The target was the phenylpyruvate tautomerase PptA from Spirochaetales, or possibly one domain of it: MPLVKISVRDSWTSERIKELNKVVHEGLVSALKIEDRDFFHRVYKFSKEDFVFPDFKSENFMIIELHLFPGRTDEQKEAVYREICQNVGKLGVAPADIFIQIIEQPDINWGIGGKARK

The starting binder was an antibody Fv, with heavy and light chains each numbered sequentially: VH: EVQLVQSGAEVKKPGSSVKVSCKASGYTFTSYFINWVRQAPGQGLEWMGEIYPRIGRTFYAQKFQGRVTITADKSTSTAYMELSSLRSEDTAVYYCARLKSYGDLYLIFDYWGQGTTVTVSS VL: DIQMTQSPSSLSASVGDRVTITCRISENIDKNLAWYQQKPGKAPKLLIYAADILEDGVPSRFSGSGSGTDFTLTISSLQPEDFATYYCQHHGFPKATFGQGTKLEIK

The site spanned target helix residues around Glu26 to Leu32 and Glu75 to Asn87, a charged loop from Lys33 to Asp38, and nearby Met1, Phe69, Arg72 and Arg117. The heavy chain covered most of it, while light CDR3 reached Lys33, Gln76 and Ala79. However plausible they look, all structures and binding effects here were computed, not measured. Each variant was built on the incumbent, the best design up to that point, and compared with it.

## Variant 1: heavy 57 and 105

Carrying heavy arginine 57 to isoleucine and heavy leucine 105 to glycine, the binder was predicted to be severely impaired. Arg57 in CDR2 had formed a salt bridge with target Glu83, and Leu105 in CDR3 had rested against target Arg72. Isoleucine has no charge and glycine no side chain, so either loss could have mattered. No reliable bound structure emerged, and the starting design stayed.

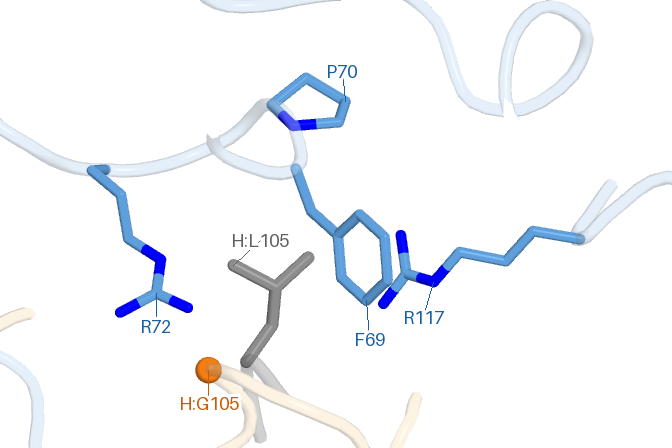
Heavy leucine 105 to glycine near target Phe69, Pro70, Arg72 and Arg117, with the old side chain gray, the new one orange and the target blue. Dashes in these pictures mark polar contacts in a single prediction; the description keeps to bonds found in a majority of the models.

## Variant 2: heavy 30 and 55

The call for heavy threonine 30 to serine with heavy isoleucine 55 to glutamate was that predicted binding fell sharply. Thr30 in CDR1 had only grazed target Asp36, whereas Ile55 in CDR2 had packed against target Glu26. Putting one carboxylate beside another seemed the likelier problem, but the complex was too uncertain to check. Neither replacement was kept.

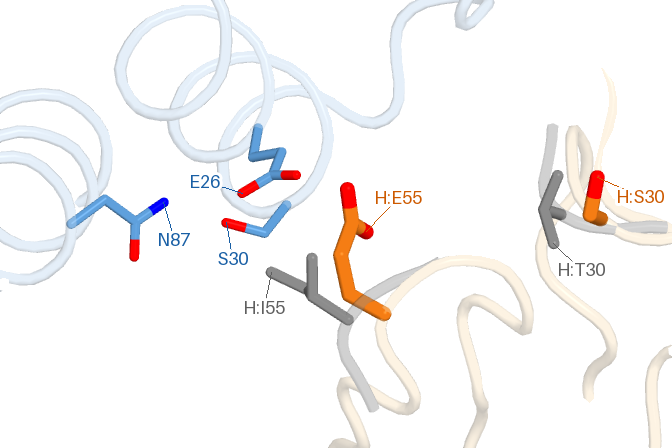
Heavy isoleucine 55 to glutamate and threonine 30 to serine, with target Glu26, Ser30 and Asn87.

## Variant 3: heavy 55 and light 93

Heavy isoleucine 55 to lysine, together with light phenylalanine 93 to valine, greatly weakened predicted binding. Again there was no trustworthy placement, and both were dropped. Lysine might have complemented target Glu26, but it gave up isoleucine's branched hydrophobic surface. Valine had less reach than Phe93, which had lain against target Gln76 and Ala79. Both charges had now fared badly at heavy 55, though each came with another replacement.

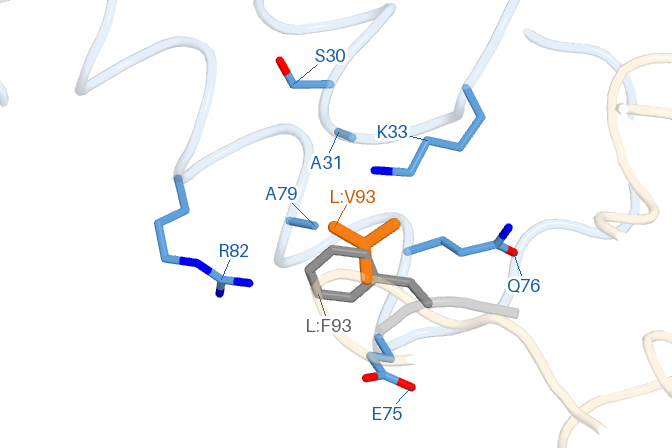
Light phenylalanine 93 to valine, with target residues including Glu75, Gln76 and Ala79.

## Variant 4: heavy 52 and 103

With heavy tyrosine 52 to asparagine and heavy glycine 103 to valine, the binder was expected to bind far worse. Tyr52 had covered target Glu26, Val29 and Ser30 and hydrogen-bonded to Asp36, while the Gly103 backbone had bonded to target Arg117. Asparagine removed a broad ring, and valine may have strained the CDR3 loop. The variant could not be placed dependably and was discarded.

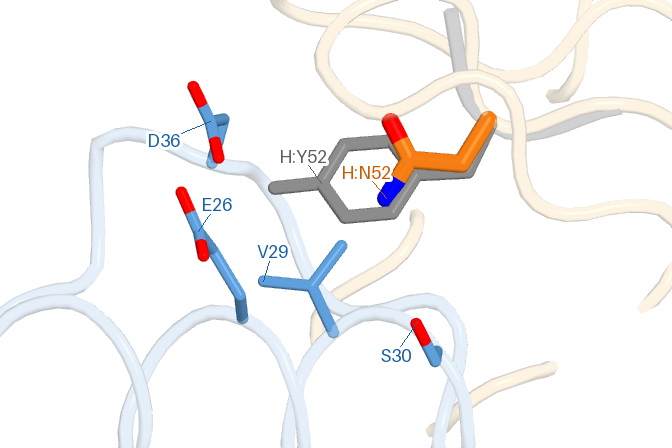
Heavy tyrosine 52 to asparagine, laid onto the earlier design's pose, with target Glu26, Val29, Ser30 and Asp36.

## Variant 5: heavy 57

For heavy arginine 57 to isoleucine alone, computed binding was far down. No convincing complex formed, so this replacement was enough to account for variant 1, leaving the effect of Gly105 unknown. The natural inference was that target Glu83 needed a long, positively charged partner. Arg57 stayed.

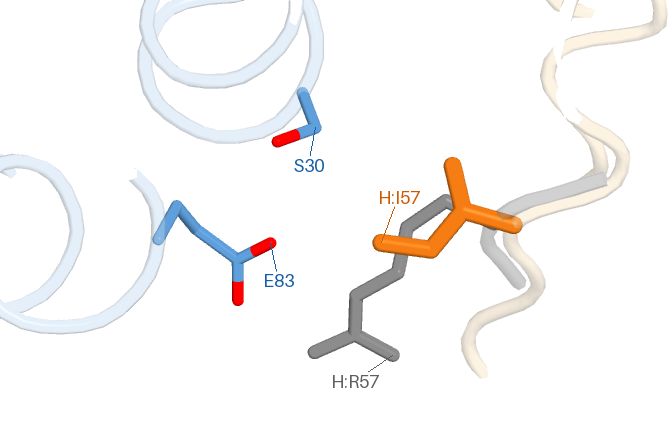
Heavy arginine 57 to isoleucine, with target Ser30 and Glu83.

## Variant 6: light 92

Light glycine 92 to arginine strengthened predicted binding. Glycine had made no lasting contact, whereas arginine reached from CDR3 to pack against target Thr73 and Gln76. It formed no salt bridge, so the benefit probably came from covering more surface. Heavy Phe59 and Ser101 also picked up target Lys33 and Ile34, respectively, while light His91 lost Lys33 and light Phe93 lost Gln76. This became the incumbent.

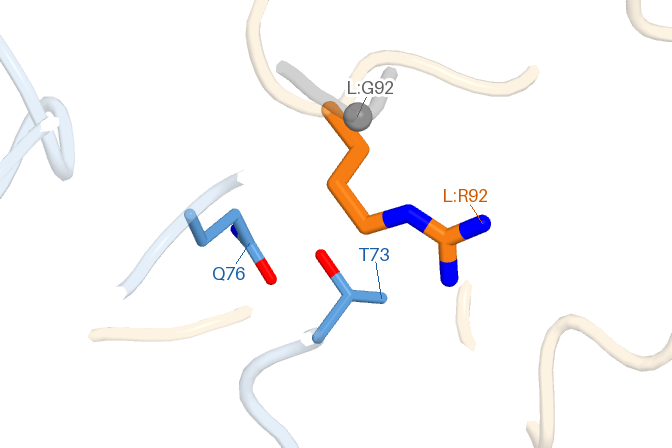
Light glycine 92 to arginine, with target Thr73 and Gln76.

## Variant 7: heavy 52 and 105

Carrying heavy tyrosine 52 to phenylalanine and heavy leucine 105 to glutamine, the binder improved in predicted binding. Phe52 stayed against target Val29 but lost the packing on Glu26 and the hydrogen bond to Asp36. Set beside the asparagine variant, that suggested the ring mattered more than the hydroxyl.

Gln105 traded packing on target Arg72 for a hydrogen bond to Arg117, a natural partner for an amide oxygen. Heavy Arg54 also gained a salt bridge to target Glu26. Both replacements were carried forward, and neither could be credited alone.

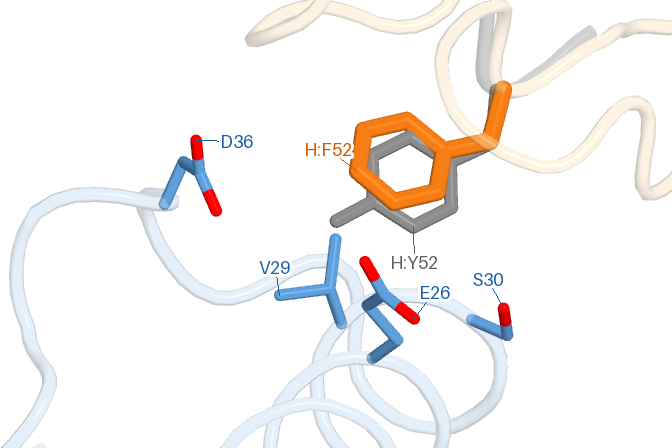
Heavy tyrosine 52 to phenylalanine, with target Glu26, Val29, Ser30 and Asp36.

## Variant 8: light 95

The call for light lysine 95 to serine was that predicted binding stayed about flat. Neither side chain engaged the target consistently, which fitted the indifference to length and charge at this CDR3 position. The incumbent kept Lys95.

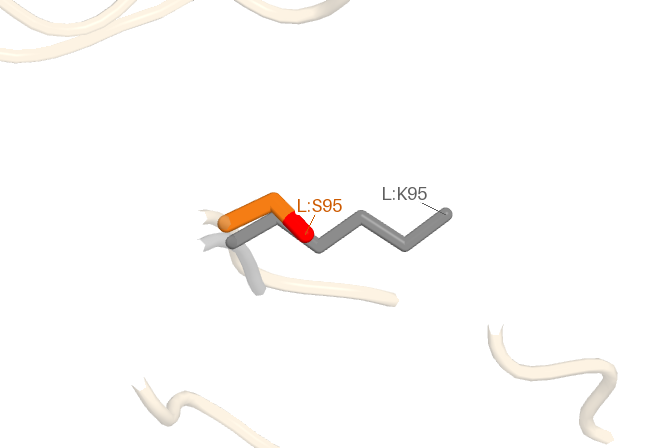
Light lysine 95 to serine, with no target residue close enough to be drawn.

## Variant 9: light 94

Light proline 94 to lysine weakened predicted binding. Proline had packed against target Glu75, but lysine only brushed Glu75 and Lys33, forming no salt bridge. Light Arg92 also lost target Thr73, so proline may have been holding the loop in a useful shape. It was retained.

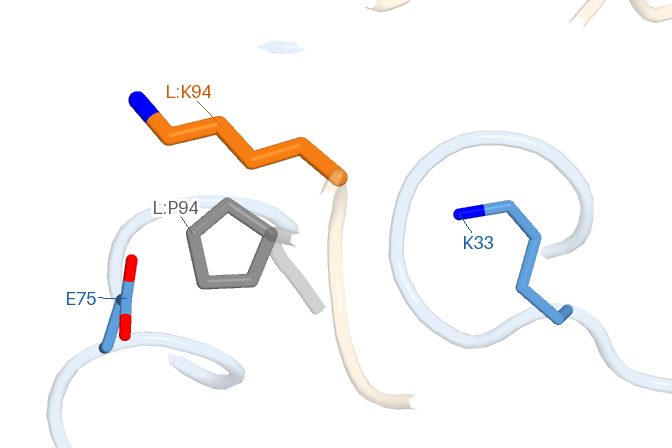
Light proline 94 to lysine, with target Lys33 and Glu75.

## Variant 10: heavy 54 and 105

With heavy arginine 54 to histidine and heavy glutamine 105 to isoleucine, the binder was predicted to be badly impaired. Arg54 had formed salt bridges to target Glu26 and Asp36. The shorter, mostly neutral histidine only packed against and hydrogen-bonded to Glu26. Ile105 gave up the bond to target Arg117 and leaned on Arg72, as leucine had. Lost charge pairing was a plausible cause, but the replacements were not separated, and neither was kept.

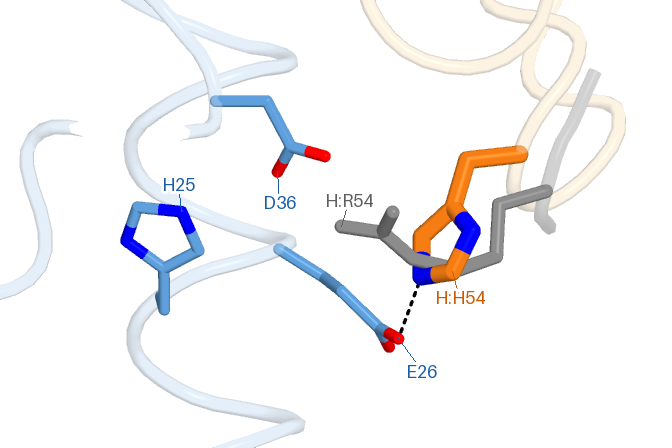
Heavy arginine 54 to histidine, with target His25, Glu26 and Asp36.

## Variant 11: heavy 33 and 108

For heavy phenylalanine 33 to leucine with heavy isoleucine 108 to tyrosine, computed binding was up. Leu33 kept the contact with target Lys33 but let go of Val29 and Ser30. Position 108 had no steady target contact before or after, so the contacts at these positions did not explain the gain.

Elsewhere, heavy Ser101 switched its hydrogen bonding from the target Lys33 backbone to Glu35, and heavy Gln105 gained packing on target Phe69. CDR3 may therefore have settled into a better fit. Both replacements entered the incumbent.

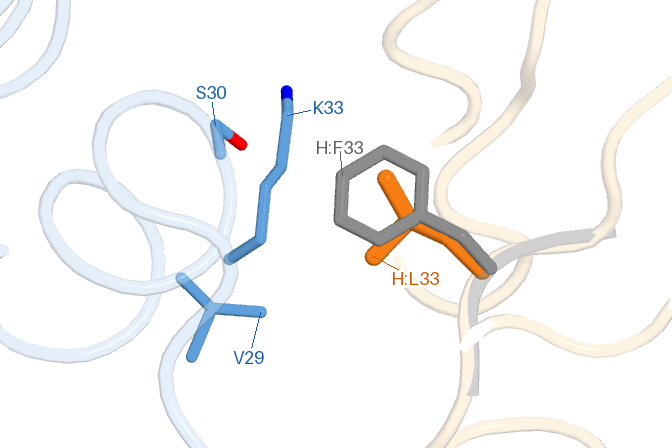
Heavy phenylalanine 33 to leucine, with target Val29, Ser30 and Lys33.

## Variant 12: heavy 31 and 59

Heavy serine 31 to glycine, together with heavy phenylalanine 59 to tyrosine, weakened predicted binding. Ser31 had packed against and hydrogen-bonded to target Asp36, which glycine hardly reached. Tyr59 gained hydrogen bonds to target Arg82 and Glu83 but lost the packing on Ser30, and heavy Gln105 lost target Phe69 and Pro70. The new polar contacts apparently did not offset the losses, and the incumbent stood.

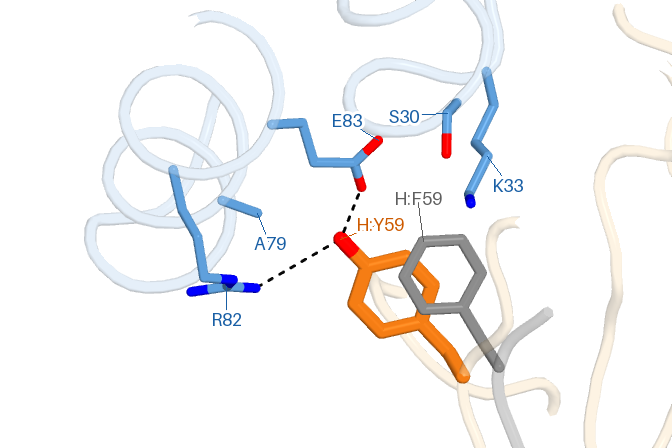
Heavy phenylalanine 59 to tyrosine, with target residues including Ser30, Arg82 and Glu83.

## Variant 13: heavy 31 and 33

Carrying heavy serine 31 to glycine and heavy leucine 33 to proline, the binder was expected to bind much worse. Glycine again lost the hold on target Asp36, and proline gave up the packing on target Lys33. The drop exceeded that of variant 12, suggesting an added cost from proline, perhaps through distortion of CDR1. Both were discarded.

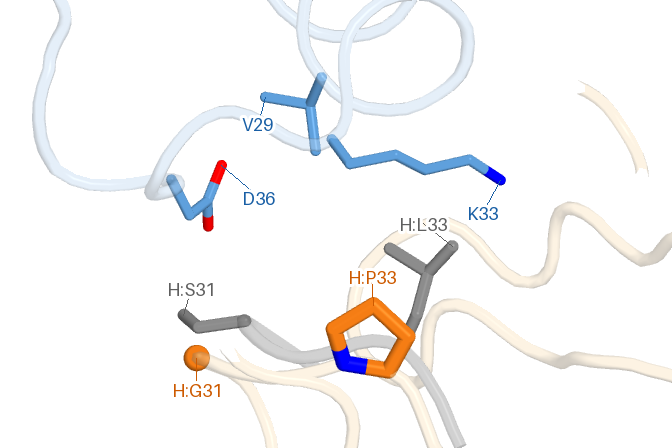
Heavy serine 31 to glycine and leucine 33 to proline, with target Val29, Lys33 and Asp36.

## Variant 14: heavy 31 and 104

The call for heavy serine 31 to aspartate with heavy aspartate 104 to phenylalanine was that predicted binding fell steeply. Asp31 replaced a hydrogen bond to target Asp36 with a like-charge encounter. Phe104 removed such an encounter with target Asp38, packed on Met1, Asp38 and Phe69, and kept the backbone bond to Arg72. However, it lost aspartate's hydrogen bonds to the Met1 and Glu35 backbones. Either replacement could have been responsible, and neither was kept.

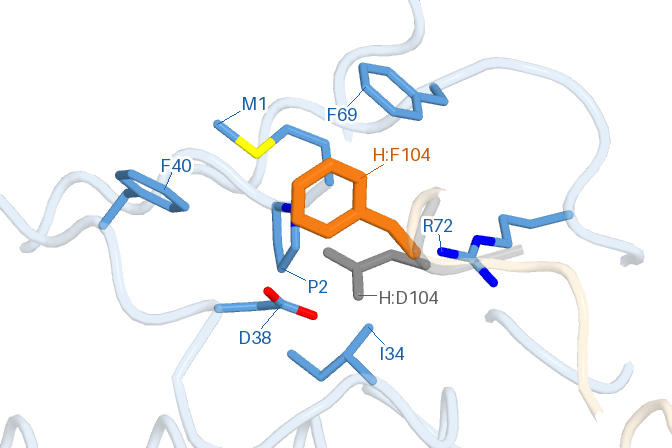
Heavy aspartate 104 to phenylalanine, with target residues including Met1, Ile34, Asp38, Phe69 and Arg72.

## What the predictions favored

Variant 11 was the best overall, with a confidently modelled interface and far better predicted binding than the start. It carried light Arg92 and heavy Leu33, Phe52, Gln105 and Tyr108.

Its sequence was: VH: EVQLVQSGAEVKKPGSSVKVSCKASGYTFTSYLINWVRQAPGQGLEWMGEIFPRIGRTFYAQKFQGRVTITADKSTSTAYMELSSLRSEDTAVYYCARLKSYGDQYLYFDYWGQGTTVTVSS VL: DIQMTQSPSSLSASVGDRVTITCRISENIDKNLAWYQQKPGKAPKLLIYAADILEDGVPSRFSGSGSGTDFTLTISSLQPEDFATYYCQHHRFPKATFGQGTKLEIK

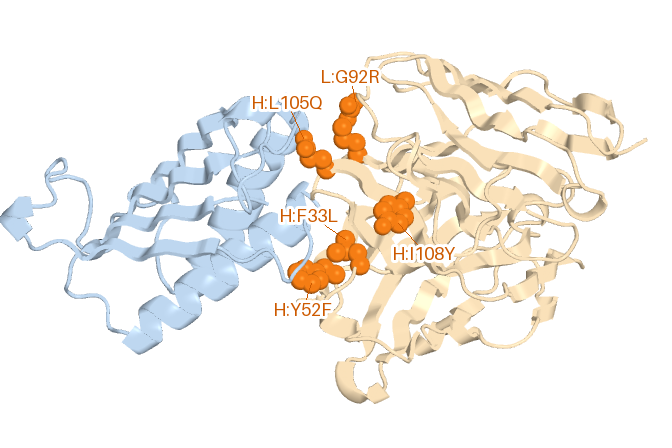
The whole final complex, with the target pale blue, the binder pale orange and side chains that differ from the start as orange spheres.

The clearest preferences, each isolated by a single replacement, were heavy Arg57 opposite target Glu83, the long light Arg92 against target Thr73 and Gln76, and light Pro94 against target Glu75.

Paired replacements gave softer support to the rest. Along the target's Glu26 to Asp36 stretch, the predictions favored arginine at heavy 54, a small hydrogen-bond donor at heavy 31, an aromatic ring at heavy 52 and hydrophobic side chains at heavy 33 and 55. In heavy CDR3 they favored flexible Gly103 and polar Asp104 and Gln105, near target Met1, Arg72 and Arg117. Heavy Glu50 and Lys100 paired with target Lys33 and Glu35 in the final model, but were never varied.

The predictions argued against removing the arginines that faced target acids, putting acids beside target Glu26 or Asp36, shrinking the contacting rings at heavy 52 or light 93, and placing proline at heavy 33. Nor did adding a lysine near an acid guarantee a useful pairing.